Meeting two strands and a greasy groove: a minibinder against a biotin carboxyl carrier protein

The chemical problem here was a mixed surface. The target, the biotin carboxyl carrier protein of acetyl-CoA carboxylase from Peptococcus, offers strand backbone that wants hydrogen-bonding partners, a nonpolar groove that wants to be covered, and charged side chains close to both. A binder has to satisfy all three at once. Every structure and every outcome described here was computed; nothing was measured at the bench.

Target sequence: MTIDEIERLLRAFDHSGVTGLTVKTADGTVKMTKATPPSRVLAADGAGEVPVCEQVTTAGPDVLDLVQAPLAGTYYAAPSETAEPFVQVGDRVEVGQTIAVIEAMKVMNEVPSTVSGQVVAILPENGSVIGYHETILQVDTHV

Starting binder, 64 residues: GYILDIDTEFYVPEMPEPLRMRARARGDVTEVIVEFMEYARRMADMLGAKYVDINVTVRPDHHN

Backbone model:
Amino acid sequence: MTIDEIERLLRAFDHSGVTGLTVKTADGTVKMTKATPPSRVLAADGAGEVPVCEQVTTAGPDVLDLVQAPLAGTYYAAPSETAEPFVQVGDRVEVGQTIAVIEAMKVMNEVPSTVSGQVVAILPENGSVIGYHETILQVDTHV
Amino acid sequence: GYILDIDTEFYVPEMPEPLRMRARARGDVTEVIVEFMEYARRMADMLGAKYVDINVTVRPDHHN
């Protein structure tokens, strides 16, 4: 990587909410980290300041939580066309369990579940195009 | 061009191990990483992750 490319990455990293970035190339490794977690540092701006998690409400997710697409692309419910789907309605899922693959520009992204519970609905069709923030699963987290 | 293997780790306080998201991309190294940082931050917000570490391995694309 050139010095100009490293500077561009450093600027973007500095302005992002990402905590660490490691880029390994044939020429070497570039590693960038932040000294403190960004979310906690933001809360230290003042005494008694409203934190990032202002919506500390217990009433919000009473019934269903959603698993949303982290990027736009082609949704696949299974690892291959002939394989069993990752999940089906009525299945129990755990946080971090792969529930789908989204393919964009030859990028195969495994989508982990963001919640634990029982799958109530699967909204996209296998092989369909979905957009950023589109709902993939509806999950009942209270069962 | 280049092929990028991206392994993102999301550190969620309620979980004993990080959540991992694997991706593979083809393109300009800098542009892919800059855009992916936005996606990773958004995914971290949906997961409730406190820290996000992105690990990229870059390989030359010799087939096109």

In the starting model, binder strand 3 (Tyr51 to Val58) paired with target residues Gly20, Thr22 and Lys24, while strand 2 ran beside target Glu110. Between them, binder helix 1 lay across target Leu9, Ala12, Phe13, Leu21 and Val23. This design was the first current lead.

1. The first variant carried Arg24→Leu, Thr30→Val and Leu47→Phe. On strand 2, Arg24 had only come near target Lys106, Val107 and Met108. On the helix, Thr30 had rested on target Arg8 and Leu9, and Leu47 on target Thr114. The predicted effect was positive, and the variant became the current lead. Leu24 now paired backbone to backbone with Met108, Val30 reached Glu5 as well as Arg8 and Leu9, and Phe47 added Pro70. Probably the larger nonpolar contact helped, though the three shares cannot be separated.

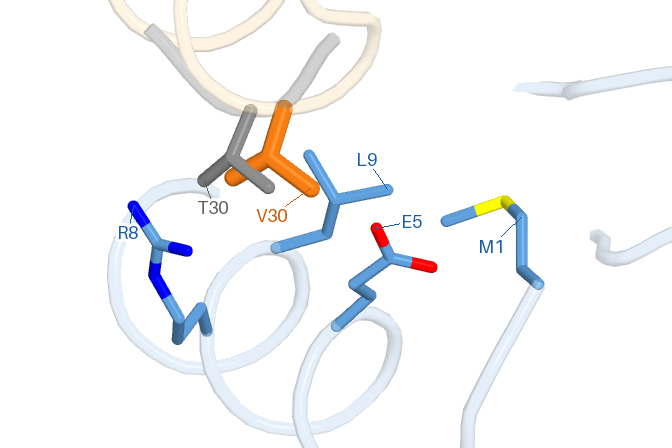
Close-up of Thr30→Val, with the old side chain in gray, the new one in orange, and target residues Met1, Glu5, Arg8 and Leu9 in blue. Throughout, dashed lines are the polar contacts of just the one model drawn; only those that persist from model to model count as bonds in the text.

2. Next came Tyr39→Phe, Asp53→Glu and Asn55→Ile. Helix residue Tyr39 had covered target Met105; on strand 3, the Asp53 side chain had hydrogen-bonded to the backbone of Gly20, and Asn55 had sat near Thr22. The predicted effect was close to nil, so the lead stayed. Phe39 kept Met105, Glu53 lay against Gly20 without the hydrogen bond, and Ile55 made firmer contact with Thr22. Small gains and losses may have cancelled.

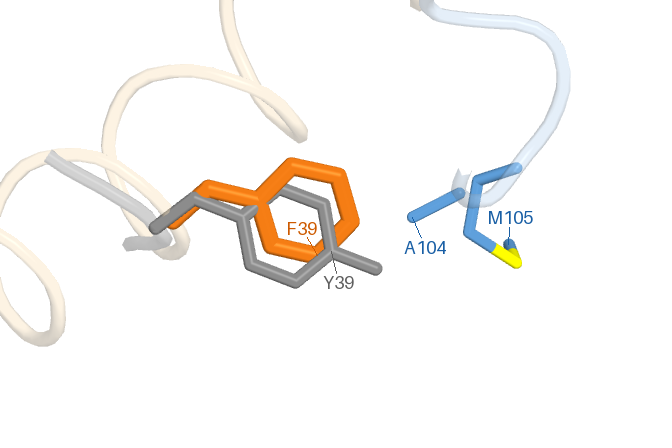
Close-up of Tyr39→Phe beside target residues Ala104 and Met105.

3. This variant combined Arg22→Phe, Met43→Ser and Phe47→Met. Strand 2 residue Arg22 had paired with Glu110 through the backbone and formed a salt bridge with it; on the helix, Met43 had covered target Pro70, and Phe47 had covered Pro70 and Thr114. The predicted effect was strongly negative, and the lead was kept. Phe22 merely came near Met108 and Glu110, Ser43 hovered by Pro70 and Leu71, and Met47 found no lasting partner. Losing the positive charge opposite Glu110 is a likely contributor, but three edits changed together.

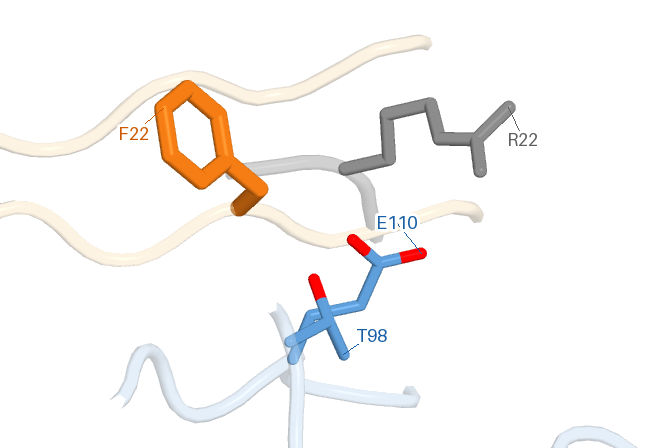
Close-up of Arg22→Phe beside target residues Thr98 and Glu110.

4. Position 22 came up again, in Arg22→Asn, Tyr39→Phe and Ile54→Ala. Arg22 still held Glu110, Tyr39 touched Met105, and strand 3 residue Ile54 filled space against target Val18 and Leu21 while its backbone paired with Gly20 and Thr22. Again the predicted effect was strongly negative, leaving the lead in place. Asn22 only approached Asn109 and Glu110, and Phe39 moved to Leu71 and Asn109. Ala54 kept its backbone pairing but lost the side-chain packing, as its small size would suggest. The blame cannot be divided.

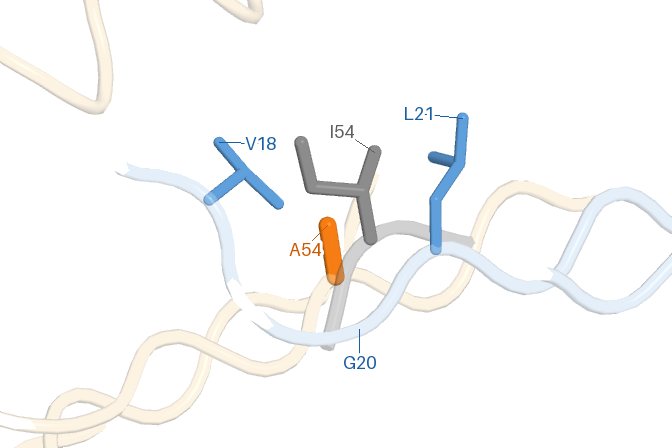
Close-up of Ile54→Ala beside target residues Val18, Gly20 and Leu21.

5. Here the edits were Leu19→Ile, Met21→Val and Met46→Arg. On strand 2, Leu19 had touched target Pro112, and Met21 had touched Asn109 and Pro112. Helix residue Met46 had spread over Gln68, Ala69, Pro70, Tyr132 and His133. The predicted effect was negative, and the lead did not change. Ile19 gained Val95 and Gly96, while Val21 kept only Pro112. Arg46 hydrogen-bonded to Gln68 but gave up its other four neighbors; a charged side chain probably suits that largely nonpolar pocket less well.

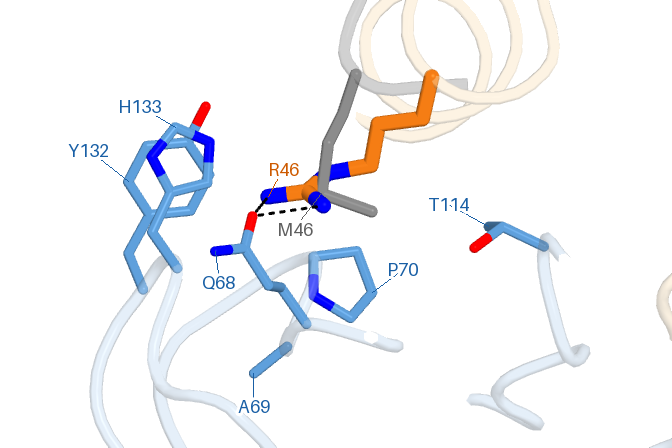
Close-up of Met46→Arg beside target residues Gln68, Ala69, Pro70, Thr114, Tyr132 and His133.

6. A single edit followed, Arg20→Phe on strand 2, where the arginine had come only loosely near target Pro112. The predicted effect was strongly negative, so the lead stood. Phe20 was no better engaged, lying loosely near Gly96 and Pro112. Elsewhere, Met21 lost Asn109, Phe36 lost Val107 and Phe47 lost Pro70. Those distant losses fit the result, but the contacts do not show why this edit caused them.

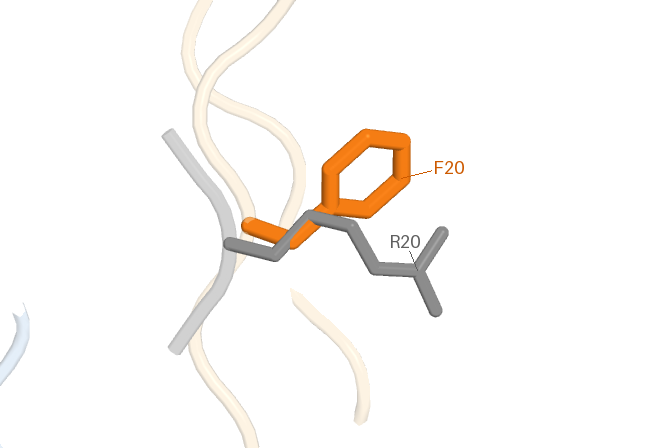
Close-up of Arg20→Phe, with no target residue close enough to be drawn.

7. Another single edit was Asp53→Met on strand 3, replacing the side chain that hydrogen-bonded to the backbone of Gly20. The predicted effect was positive, and this variant became the current lead. Met53 lay across both Thr19 and Gly20. Here, broader nonpolar contact seems to have been worth more than one polar bond.

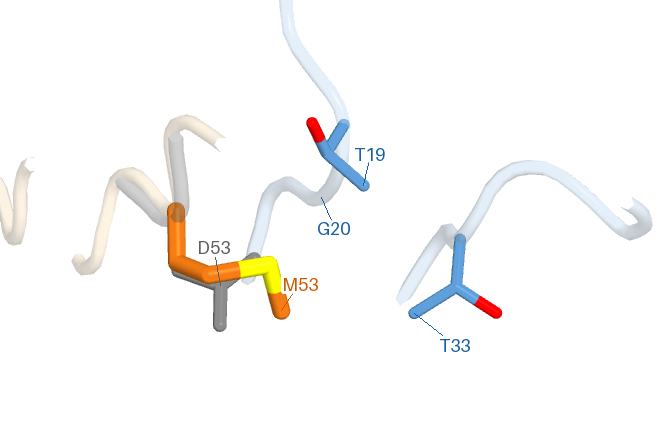
Close-up of Asp53→Met beside target residues Thr19, Gly20 and Thr33.

8. Then came Phe36→Ile, Arg41→Asp and Thr57→Val. Helix residue Phe36 had covered target Val107, Arg41 had lain on Gly17, and strand 3 residue Thr57 had sat loosely by Lys24. The predicted effect was negative; the lead remained. Ile36 only came near Val107 and Asn109, Asp41 touched Ser16 and hydrogen-bonded to the backbone of Gly17, and Val57 stayed as loose as before. The smaller, non-aromatic Ile36 may have covered Val107 poorly, but the variant does not isolate it.

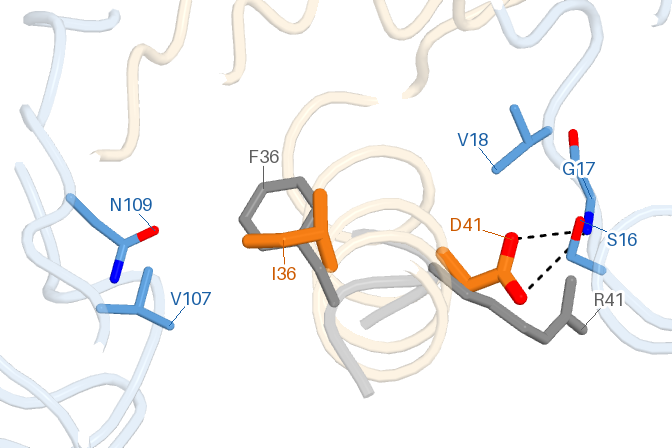
Close-up of Arg41→Asp and Phe36→Ile beside target residues Ser16, Gly17, Val18, Val107 and Asn109.

9. The ninth variant joined Ala23→Val, Met53→Asn and Thr57→Val. Strand 2 residue Ala23 had touched target Asn109, Met53 had covered Thr19 and Gly20, and Thr57 had stayed near Lys24. The predicted effect was strongly negative, and the lead held. Val23 kept Asn109, but Asn53 only came near Thr19 and Gly20, and Val57 was still loose. The whole binder shifted, costing Arg22 its backbone pairing with Glu110. Bulkier Val23 may have crowded the strand, though the other edits could also have contributed.

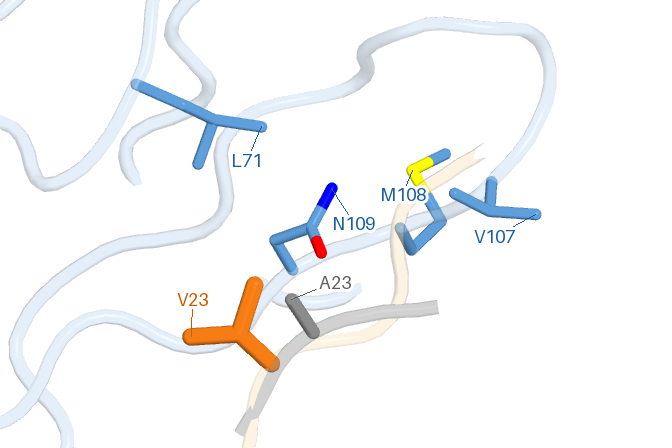
Close-up of Ala23→Val beside target residues Leu71, Val107, Met108 and Asn109.

10. Leu19→Trp, Lys50→Tyr and Val56→Ser were tried together. Leu19 had touched Pro112, and Lys50 had been loosely near Thr19. Strand 3 residue Val56 had covered Val23 while its backbone paired with Thr22 and Lys24. The predicted effect was strongly negative, so the lead was retained. The model no longer placed the binder reliably, leaving no new contacts to interpret. Small, polar Ser56 would be expected to cover Val23 less well, but the cause remains shared.

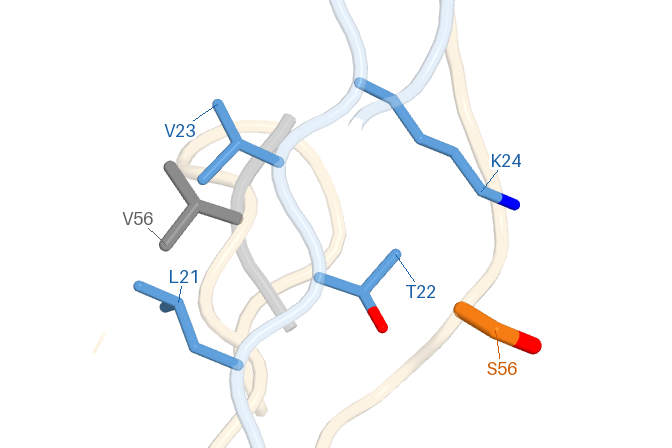
Close-up of Val56→Ser, laid onto the earlier design's pose, beside target residues Leu21, Thr22, Val23 and Lys24.

11. Arg41→Asp now appeared alone, replacing the helix arginine that lay on Gly17. The predicted effect was strongly negative, and the lead was unchanged. The Asp41 side chain did hydrogen-bond to the backbone of Gly17, yet strand 2 suffered: Leu19 lost Pro112, and Arg22 lost its salt bridge with Glu110. The local contacts do not explain that distant damage.

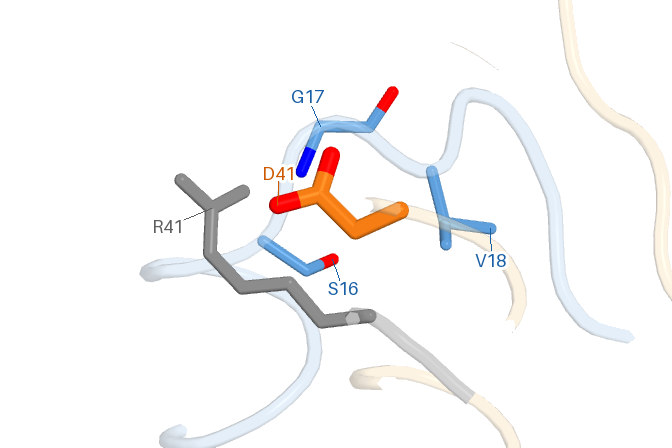
Close-up of Arg41→Asp beside target residues Ser16, Gly17 and Val18.

12. The same edit returned with two others: Gly1→Ser, Asp28→Gly and Arg41→Asp. Arg41 had again lain on Gly17, while loop residues Gly1 and Asp28 had no steady target contact. The predicted effect was positive, and the variant became the current lead. Asp41 now touched Ser16 and Gly17, and its side chain hydrogen-bonded to the backbone of Gly17 and Val18. Ser1 and Gly28 still touched nothing steadily. Asp28 had been close to target Glu5 in the starting model, so removing that like charge may have helped; the variant does not settle it.

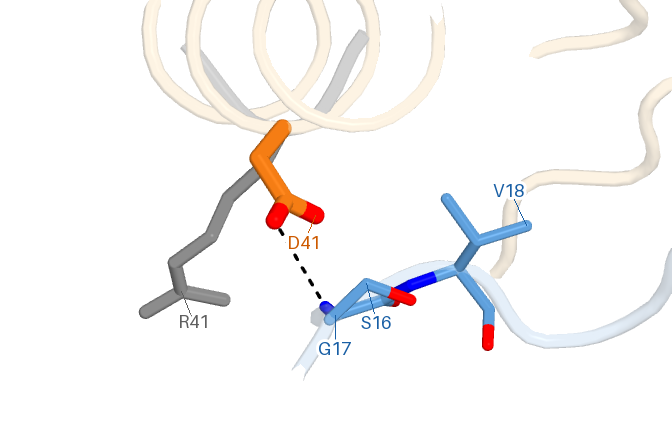
Close-up of Arg41→Asp beside target residues Ser16, Gly17 and Val18.

13. This variant held Phe36→Thr, Met53→Asp and Val56→Ile. Phe36 had covered Val107, Met53 had covered Thr19 and Gly20, and Val56 had covered Val23 while pairing with Thr22 and Lys24. The predicted effect was strongly negative, and the lead stayed put. No dependable placement emerged, so there were no new contacts to read. Losing the large aromatic ring at position 36 is one plausible cause among three edits.

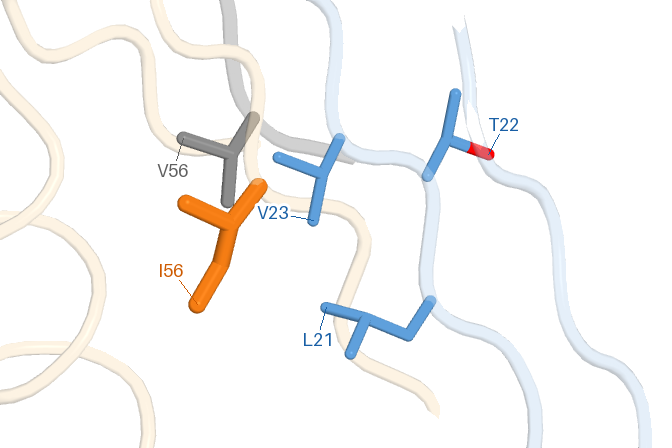
Close-up of Val56→Ile beside target residues Leu21, Thr22 and Val23.

14. Tyr11→His was a lone edit on strand 1, at a residue with no steady target contact. The predicted effect was essentially neutral, and the lead was kept. His11 made no steady contact either, which fits a position outside the working interface.

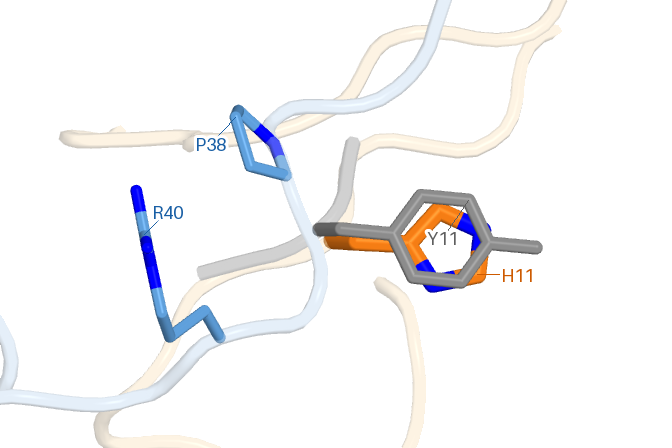
Close-up of Tyr11→His beside target residues Pro38 and Arg40.

15. Arg22→Ser, Ala23→Leu and Tyr39→Asp came next. Arg22 had paired and salt-bridged with Glu110, Ala23 had touched Asn109, and Tyr39 had covered target Leu71 and Ala104. The predicted effect was strongly negative; the lead survived. The binder could not be placed with confidence. Uncharged Ser22 could not replace the salt bridge, which probably mattered, though the other two edits may have done harm too.

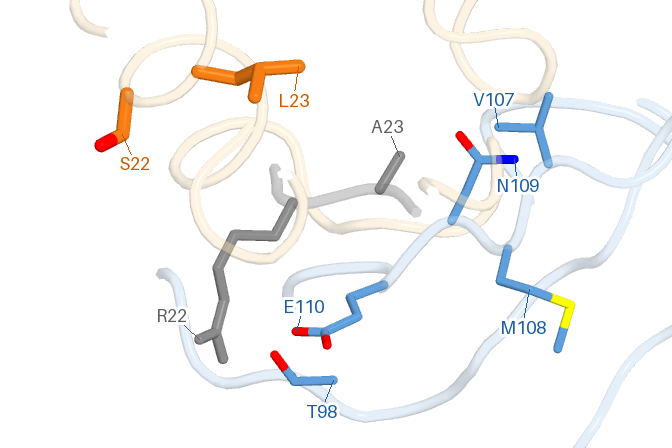
Close-up of Arg22→Ser and Ala23→Leu, laid onto the earlier design's pose, beside target residues Thr98, Val107, Met108, Asn109 and Glu110.

16. The last variant carried Glu14→Ile, Met21→Gln and Val56→Ala. Loop residue Glu14 had no steady contact, Met21 had touched Asn109 and Pro112, and Val56 had covered Val23 within its paired strand. The predicted effect was strongly negative, so the lead was not replaced. Once more, the placement was too uncertain to yield contacts. Smaller Ala56 would be expected to cover less of Val23, but Gln21 and Ile14 cannot be excluded.

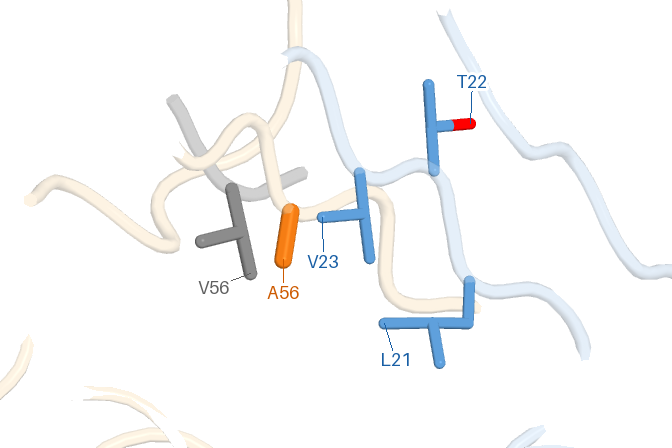
Close-up of Val56→Ala, laid onto the earlier design's pose, beside target residues Leu21, Thr22 and Val23.

The overall best was therefore the variant from paragraph 12, with a strongly positive predicted effect relative to the starting design.

Final binder: SYILDIDTEFYVPEMPEPLRMRALARGGVVEVIVEFMEYADRMADMFGAKYVMINVTVRPDHHN

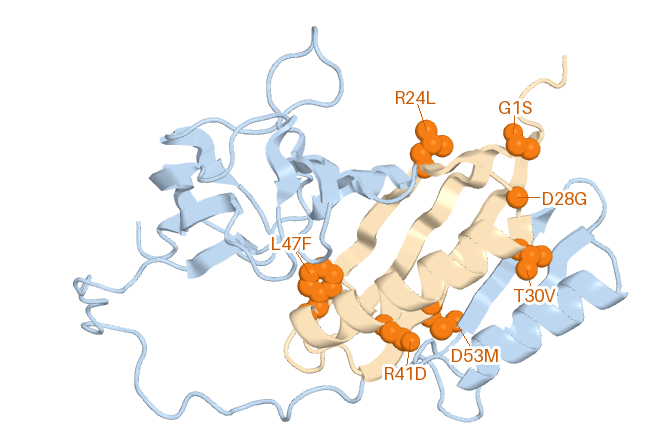
The whole final complex, with the target in pale blue, the binder in pale orange, and the side chains that differ from the start as orange spheres.

What does this target want from a binder? The predictions favor strand 3 pairing with Gly20, Thr22 and Lys24, with nonpolar side chains at binder positions 54 and 56 against Val18, Leu21 and Val23. Valine at 56 is the safest choice: serine, isoleucine and alanine all appeared in failures, though never alone. Methionine at 53 has clearer support, having improved on aspartate by itself. On strand 2, they favor arginine at 22 facing Glu110, since phenylalanine, asparagine and serine each came with large losses, always in company. Small alanine at 23 also looks preferable to valine or leucine, with the same doubt. Along the helix, they favor valine at 30, phenylalanine at 36 over Val107, and methionine at 46 in its mostly nonpolar pocket; tyrosine at 39 tolerated phenylalanine in one neutral combination. Aspartate at 41 can serve the backbone of Gly17 and Val18, but only in the right context, because alone it did serious harm. The plainest thing to avoid is phenylalanine at 20, which was strongly unfavorable by itself.